The target is a HEAT repeat domain-containing protein from Pseudomonadota, possibly just one domain of it: MNGSQPTTAKSLGDLEPLPDSVSTLTRLLLEETHERHEDIVFELGLLGDATAVPAIAQAVNIPFASLVRWGNLQEFQRKCAYALARIGTLQSRAVLEHMASSADPDIQAYGEEGLARWPLK

The starting design is a minibinder of 78 residues: MSAHEVMRIIRAVLRGFGLPALYKALKRALRRSGVWDRLAYGHGEVSVEEVKRAIEAVRRRLSSPRAREALRALIEAL

The two are predicted to dock like this:
Amino acid sequence: MNGSQPTTAKSLGDLEPLPDSVSTLTRLLLEETHERHEDIVFELGLLGDATAVPAIAQAVNIPFASLVRWGNLQEFQRKCAYALARIGTLQSRAVLEHMASSADPDIQAYGEEGLARWPLK
Amino acid sequence: MSAHEVMRIIRAVLRGFGLPALYKALKRALRRSGVWDRLAYGHGEVSVEEVKRAIEAVRRRLSSPRAREALRALIEAL
Repeated sequence: MNGSQPTTAKSLGDLEPLPDSVSTLTRLLLEETHERHEDIVFELGLLGDATAVPAIAQAVNIPFASLVRWGNLQEFQRKCAYALARIGTLQSRAVLEHMASSADPDIQAYGEEGLARWPLK
Repeated sequence: MSAHEVMRIIRAVLRGFGLPALYKALKRALRRSGVWDRLAYGHGEVSVEEVKRAIEAVRRRLSSPRAREALRALIEAL
């Protein structure tokens, strides 16, 4: 097993491929039935479809229990800003500007970081 | 291997062991060495061998057998 892992195609586990539909991914992004939020927001940024922007804007402000438990909430919020910068539309920029006006200093800093990189394509 | 794939494996292995305190400690150590930000926020490819060396350095400092086993399993998964 020199760097290889057994492949399984059965579930939305950490090793399974994500669905490749933007509509499915945006729905899953807002759910707490899984622990894949960081993977999902990264993929939405790569897909670059602006229809994901409203879901990402909502997700920034959700303290998903798994992210809190594992200490990854701030990393997720920062990844949301990167995804918005990669999507690179006027709508995504508006969300970054809203983040940069946040009373939460972490979200504010991530919004500013995303604006500095927008559009990140 | 892409930074995203490496991060996915790190999360999967440590969640499988159920050790959030170890995950947080690993993150702190990798951040101090500059590896974490490249994995978490960087774009493109990372050196798997560099990541393995950084994880092994953390593993050597641990006394808990279960924590050491988790990091060994992580190194083997990469």

The site on the target mixes charged and aromatic side chains. The binder's first helix brings arginines to an acidic stretch formed by the target's D14, E35, E38 and D39, with L15 and F42 offering nonpolar surface nearby. Its second helix gathers around the target's W70 and pairs positive charges with E75, while a binder loop reaches the target's R78, Y82 and R86. All structures and binding outcomes here are computed by a model, and none is measured.

Each variant is built on the working design, the best one so far, and compared with it.

## Variant 1: Y23W

The edit is Y to W at position 23, in the second helix, where the tyrosine rests against the target's W70 and N72 and hydrogen-bonds to N72. Predicted affinity is about the same, so the starting sequence remains the working design.

Tryptophan reproduces those contacts, suggesting that either ring can do the job. The binder also gains a hydrogen bond from K27 to the target's N72 and a salt bridge from D37 to the target's R78, with no evident benefit.

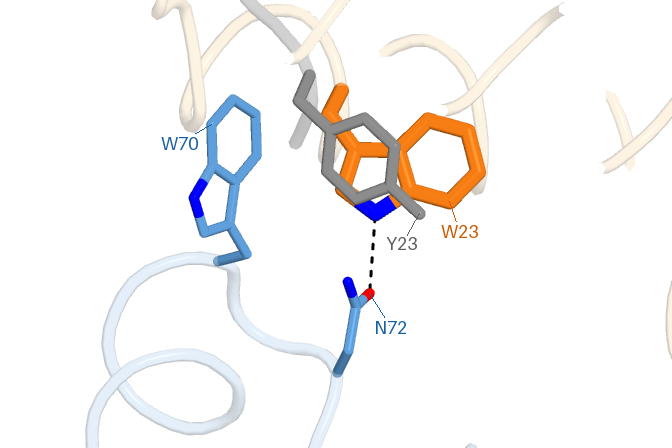
Y to W at position 23 beside the target's W70 and N72, with the old side chain gray, the new one orange and target residues blue. Only one of the repeated predictions is pictured each time, with dashes for its possible hydrogen bonds; some don't hold up in repeat predictions, and the text doesn't count them.

## Variant 2: R15L

In the first helix, R15 forms salt bridges with the target's D14 and E35 and lies against E35 and W70. Changing R to L at position 15 gives a poorer predicted binder, and the arginine stays.

The model cannot place this variant reliably, so its contacts are unknown. Leucine has no charge to offer the acidic residues, which is a plausible cause.

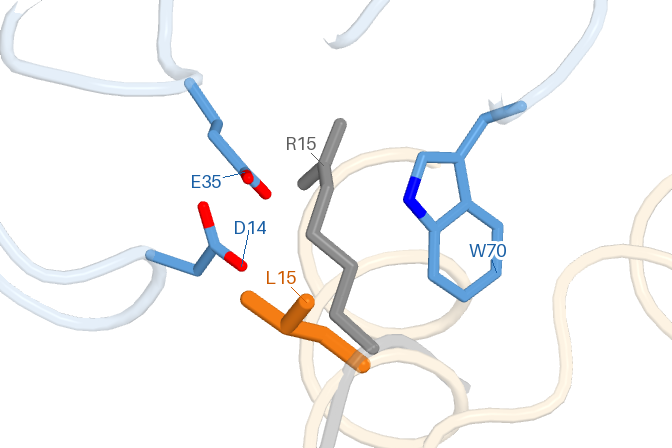
R to L at position 15, laid onto the earlier design's pose, with the target's D14, E35 and W70.

## Variant 3: P20F

This variant changes P to F at position 20, a second-helix residue that sits against the target's W70. The calculation strongly disfavors it, and proline is retained.

No trustworthy pose emerges. Perhaps a phenyl ring is too bulky for the space beside W70, or proline's rigid backbone helps shape the start of the helix.

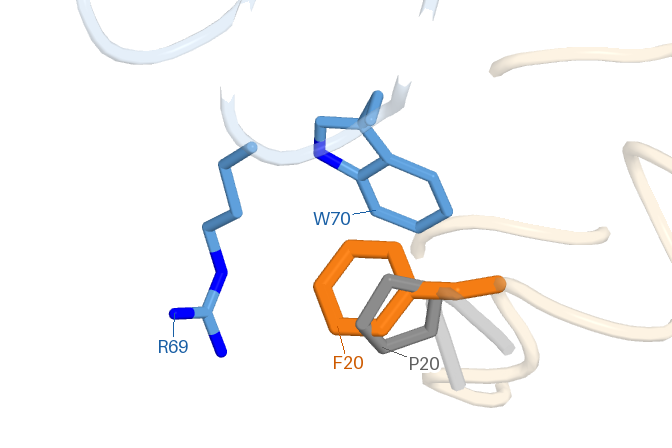
P to F at position 20, with the target's R69 and W70.

## Variant 4: Y23E

The edit Y to E at position 23 puts an acid in place of the ring that contacts the target's W70 and N72. Predicted affinity is lower, and the edit is dropped.

The pose is too uncertain to read. Since tryptophan is tolerated here and glutamate is not, the position probably needs a broad aromatic face, though the negative charge may also hurt.

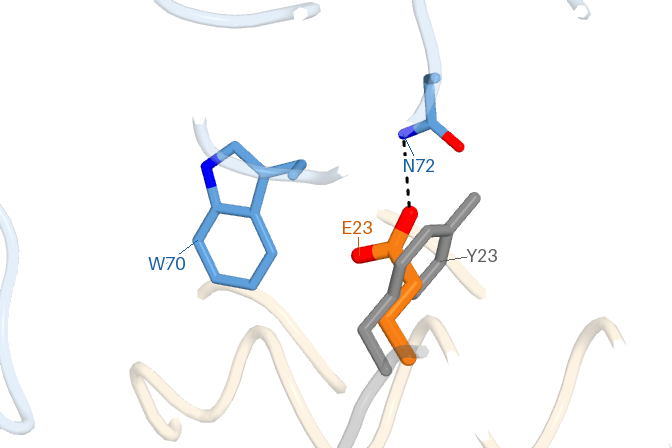
Y to E at position 23, with the target's W70 and N72.

## Variant 5: H4Y

Early in the first helix, H4 leans on the target's F42. With H to Y at position 4, predicted binding hardly moves, and the working design stands.

Tyrosine still meets F42, so one ring seems to substitute for the other. The pose shifts, and the binder's H43 loses its hydrogen bond to the target's R86.

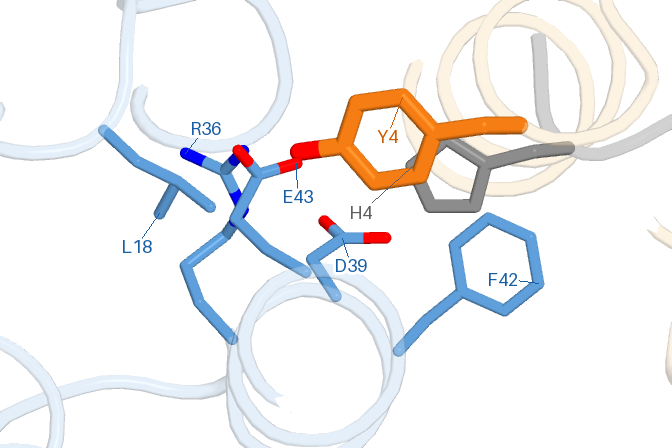
H to Y at position 4, with the target's L18, R36, D39, F42 and E43.

## Variant 6: A12R

Here the edit is A to R at position 12, where the first helix tucks a methyl group against the target's D14 and L15. The calculation has no real preference, so alanine stays.

Arginine only grazes D14 and forms no salt bridge with it. Its flexible chain may simply bend away: placing opposite charges near each other does not guarantee that they pair.

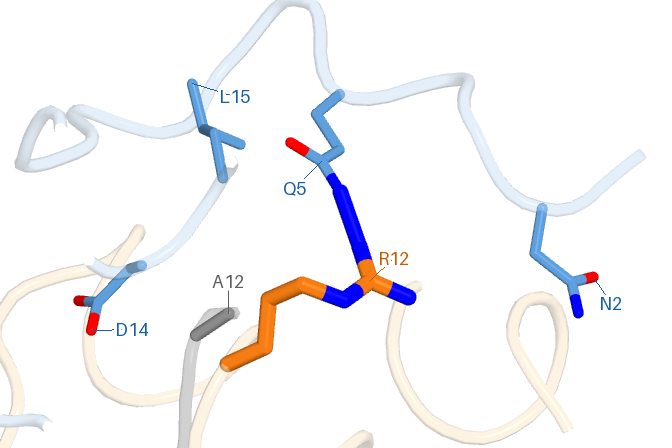
A to R at position 12, with the target's N2, Q5, D14 and L15.

## Variant 7: K24R

The second helix's K24 lies along the target's W70. Changing K to R at position 24 yields a comparable predicted binder, and the edit is not kept.

Arginine contacts the target's W70 and G71 and hydrogen-bonds to the backbone of R69. Elsewhere, the binder's D37 pairs with the target's R78, while the binder's H43 comes off the target's Y82. Either long, positive side chain appears able to cover W70.

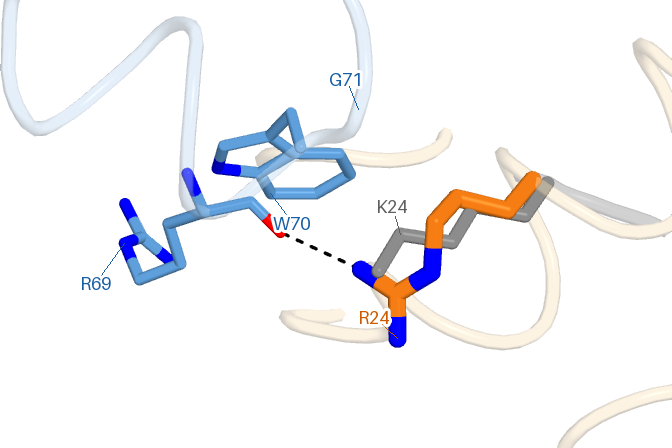
K to R at position 24, with the target's R69, W70 and G71.

## Variant 8: K24N

The edit K to N at position 24 replaces the same lysine on the target's W70 with a short, neutral amide. This is predicted to weaken binding, so lysine remains.

There is no dependable structure to inspect. Taken with the arginine result, the outcome suggests that length, positive charge or both matter here, as they often do beside a tryptophan ring.

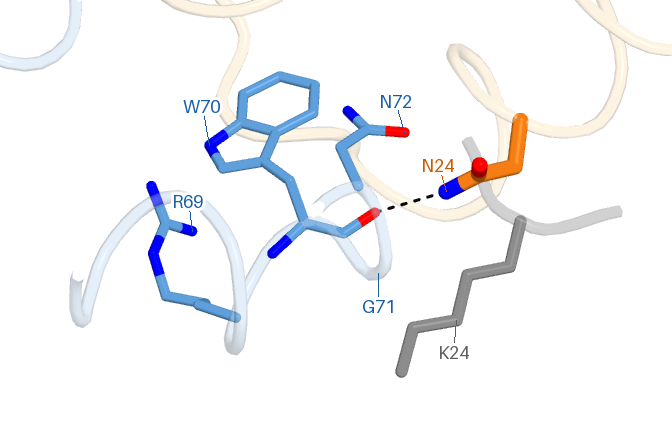
K to N at position 24, with the target's R69, W70, G71 and N72.

## Variant 9: L19Q

L19, in the loop between the binder's first two helices, just brushes the target's W70. Editing L to Q at position 19 leaves predicted affinity essentially level, and the working design keeps leucine.

Glutamine's contact with W70 is equally faint, which may be why the swap matters little. The binder's R15 picks up a hydrogen bond to the backbone of the target's E35.

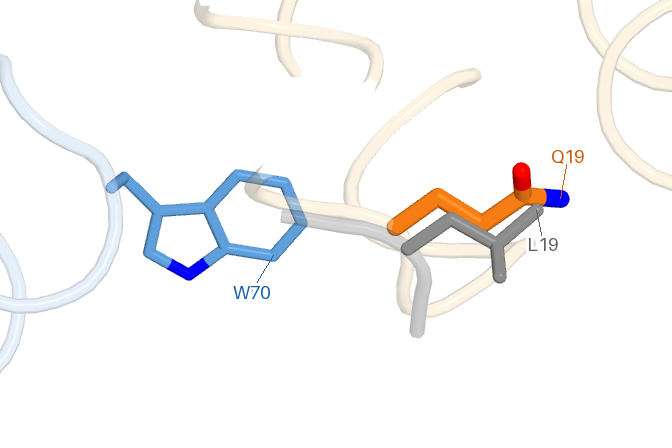
L to Q at position 19, with the target's W70.

## Variant 10: R31K

This edit, R to K at position 31, alters a second-helix residue that forms a salt bridge with the target's E75. It is neither favored nor disfavored by the calculation and is not carried forward.

Lysine makes the same bridge, so either positive group seems adequate. The hydrogen bond from the binder's H43 to the target's R86 disappears, again without apparent cost.

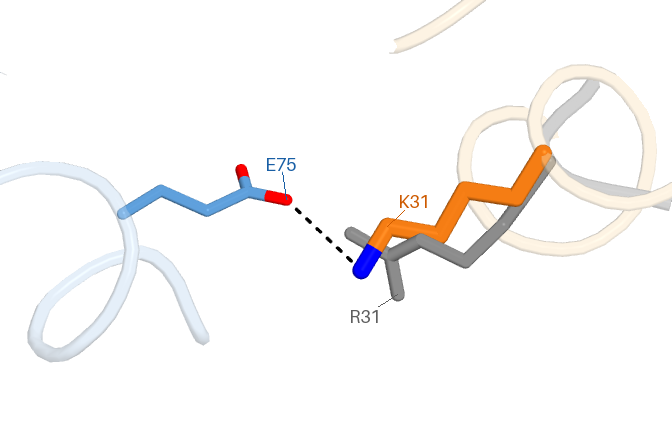
R to K at position 31, with the target's E75.

## Variant 11: H43W

The binder's loop residue H43 sits against the target's Y82 and hydrogen-bonds to R86. With H to W at position 43, predicted affinity is much higher, and this variant becomes the working design.

Tryptophan gives up the hydrogen bond and presses against the target's F42, Y82 and R86. Its larger ring probably buries surface that histidine cannot cover, and both aromatic residues and arginine make good neighbors for an indole.

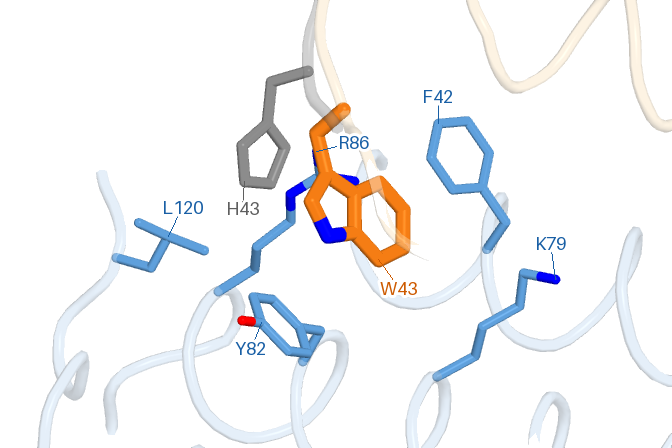
H to W at position 43, with the target's F42, K79, Y82, R86 and L120.

## Variant 12: A54V

The edit A to V at position 54 falls in the fourth helix, where alanine has no consistent contact with the target. The result is a poorer predicted binder, and it is set aside.

Valine makes no lasting contact either, and the binder's D37 gains a salt bridge to the target's R78, so the contacts do not explain the loss. A branched side chain may fit the binder's own helix less well.

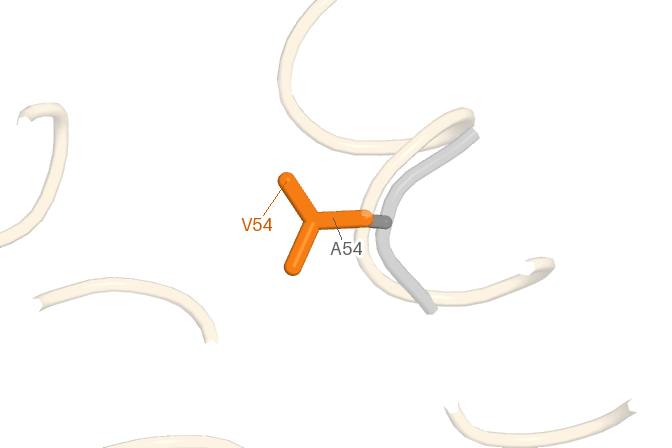
A to V at position 54, with no target residue close enough to draw.

## Variant 13: L19Q with W43

The edit L to Q at position 19 returns, now in a design carrying W43, with the leucine still only skimming the target's W70. This time it is predicted to weaken binding, and leucine stays.

Glutamine remains at the fringe of W70. The binder's W43 gains contact with the target's R78 and a hydrogen bond to Y82, but the binder's R11 loses its packing and salt bridge with the target's E38. That loss may outweigh the gains. An edit that is neutral in one design need not be neutral in another.

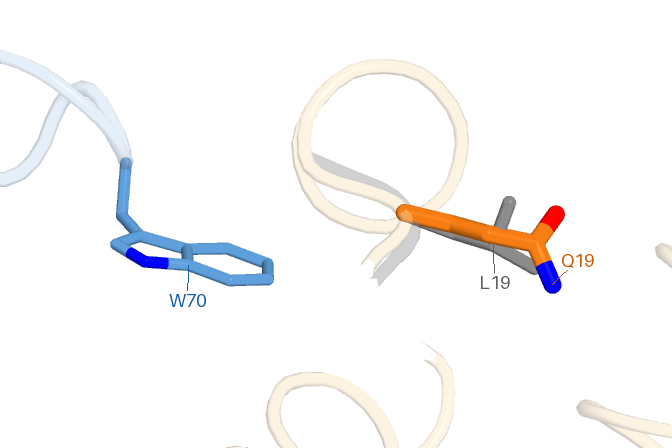
L to Q at position 19, with the target's W70 and the old binder laid onto the new pose.

## Variant 14: A40D

The binder's loop residue A40 hydrogen-bonds through its backbone to the target's K79. The calculation favors A to D at position 40, and the edit joins W43 in the working design.

Aspartate forms a salt bridge with K79 and rests against the target's E75. It also sits near the negative charges of the target's E38 and E75, and the binder's W36 loses a hydrogen bond to E75. The new charge pair apparently more than pays for these costs.

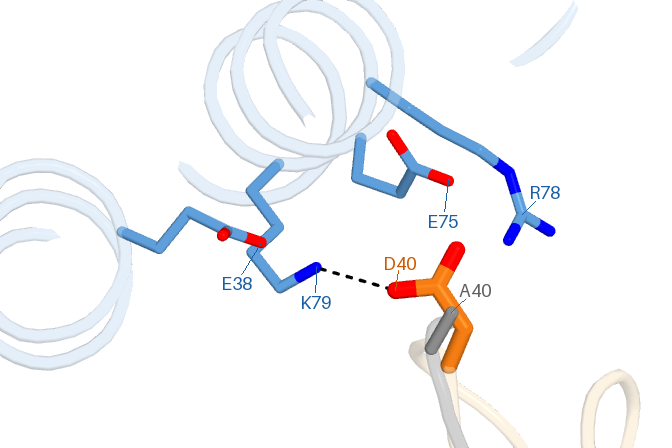
A to D at position 40, with the target's E38, E75, R78 and K79.

## Variant 15: A12W

With A to W at position 12, a large ring replaces the methyl group beside the target's D14 and L15. Predicted affinity is lower, so alanine is kept.

Tryptophan touches the target's S11 and L12 as well as D14 and L15, but wider contact need not mean a better fit. The rigid ring may be hard to accommodate against this target loop, whereas the arginine tried earlier could flex aside.

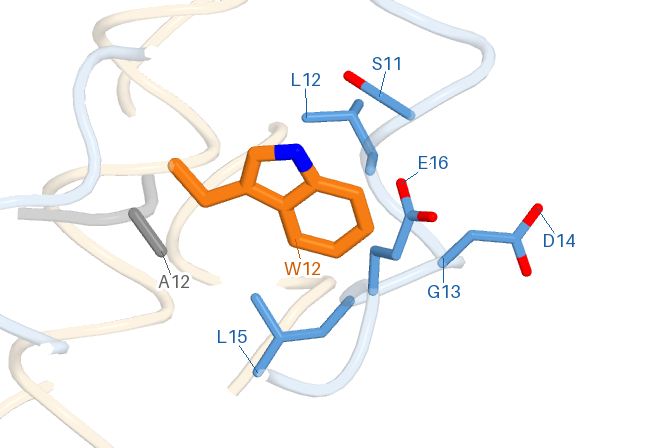
A to W at position 12, with the target's S11, L12, G13, D14, L15 and E16.

## Variant 16: A25N

A25 belongs to the second helix but has no stable contact with the target. Changing A to N at position 25 makes little difference to predicted binding, and the working design is unchanged.

Asparagine does not engage the target either, consistent with a position outside the interface.

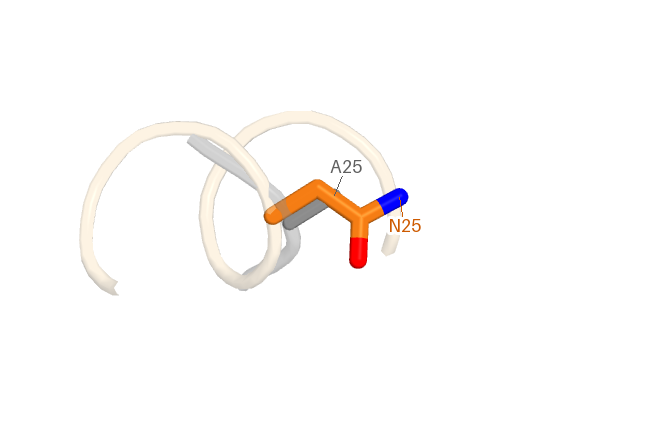
A to N at position 25, with no target residue near enough to show.

## Variant 17: W36H

In the third helix, the edit W to H at position 36 shrinks a ring that now makes only glancing contact with the target's E75. The variant is disfavored by the calculation, and tryptophan remains.

Histidine has no persistent target contact. The binder's D40 loses its salt bridge to the target's K79 and moves away from E38, and the binder's P20 loses contact with the target's R69. A bridge from the binder's D37 to the target's R78 appears. Tryptophan may act indirectly, supporting the loop that presents D40.

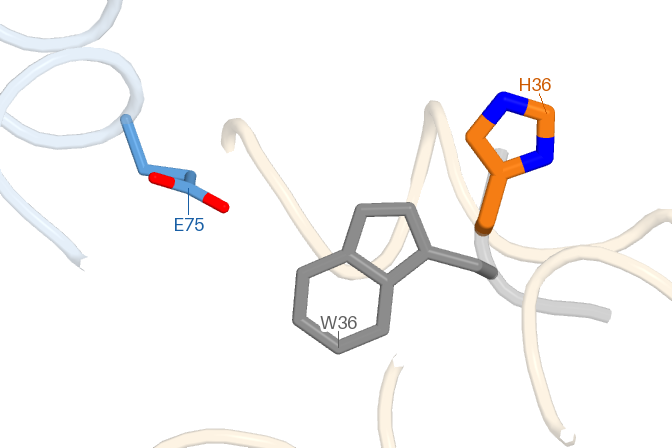
W to H at position 36, with the target's E75.

## Variant 18: G16S

This variant changes G to S at position 16, a first-helix residue with no regular target contact. Predicted affinity holds about steady, and glycine stays.

Serine just reaches the target's D14, probably too lightly to matter.

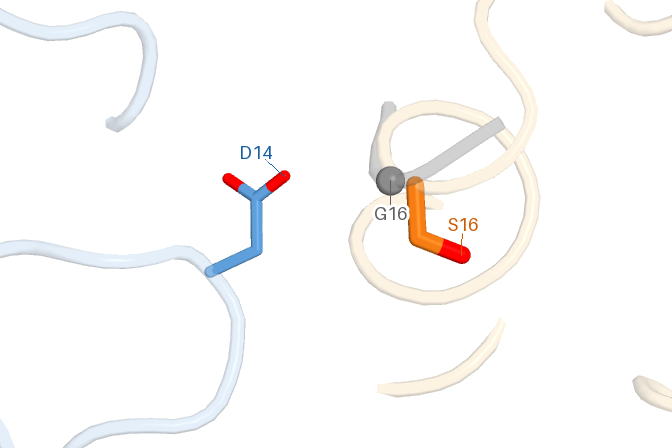
G to S at position 16, with the target's D14.

## Variant 19: R15V

In the working design, R15 lies against the target's D14, E35 and W70. It forms a salt bridge with D14 and a hydrogen bond to the backbone of E35, close to the positive charge of the target's R36. Changing R to V at position 15 is predicted to weaken binding greatly, and the edit is discarded.

Valine keeps only the W70 contact. The binder's P20 and K24 both lose hold of the target's R69, while the binder's D40 moves away from the target's E38 and gains a bridge to R78. With leucine also disfavored, arginine's reach and polar, charged tip are the likely requirements.

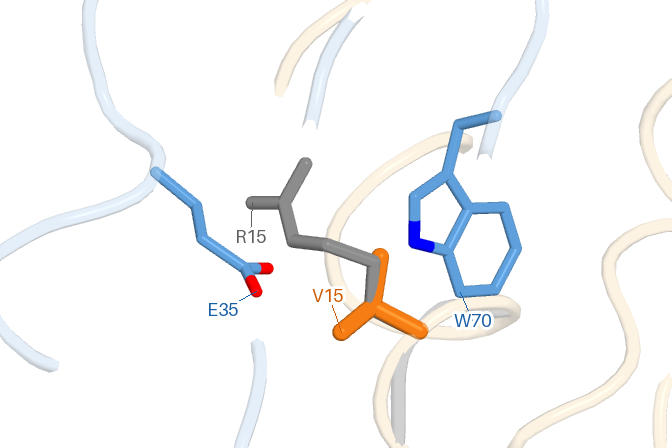
R to V at position 15, with the target's E35 and W70 and the old binder laid onto the new pose.

## What the predictions favor

The best design is variant 14, a much better predicted binder than the start, carrying H to W at position 43 and A to D at position 40: MSAHEVMRIIRAVLRGFGLPALYKALKRALRRSGVWDRLDYGWGEVSVEEVKRAIEAVRRRLSSPRAREALRALIEAL

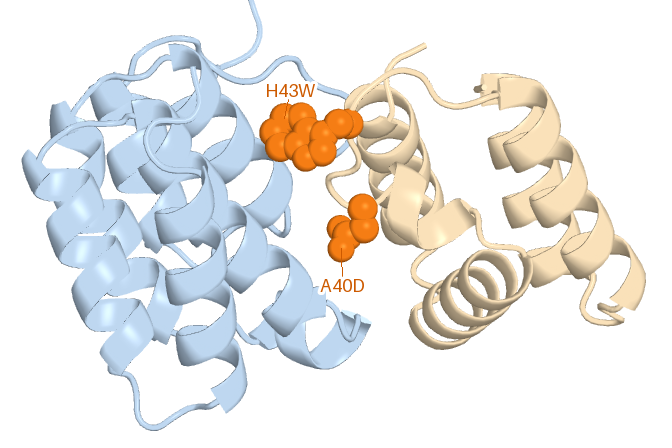
The whole final complex, with the target pale blue, the binder pale orange and the changed side chains, D40 and W43, as orange spheres.

The predictions favor a large aromatic at binder position 43, where tryptophan ends up against the target's Y82, R86 and L120, and an aspartate at position 40 to pair with the target's K79. In the same loop, the binder's Y41 rests on the target's R78 and Y82, though no edit tests it.

Along the first helix, they favor arginine at position 15, spanning the target's D14, E35 and W70. The binder's R11, also unedited, pairs with the target's E38 and D39. Histidine or tyrosine serves at position 4, and alanine is enough at 12. Around the target's W70, the second helix does best with proline at 20, an aromatic at 23 and a long, positive side chain at 24. The binder's K27 and R31 meet the target's E75, with lysine an acceptable substitute at 31.

The edits to avoid, according to the calculation, are aliphatic replacements at binder position 15, bulky rings at 12 or 20, an acid at 23 and a short amide at 24. Residues with little direct contact deserve care too: in designs carrying W43, the predictions favor keeping the binder's L19, W36 and A54.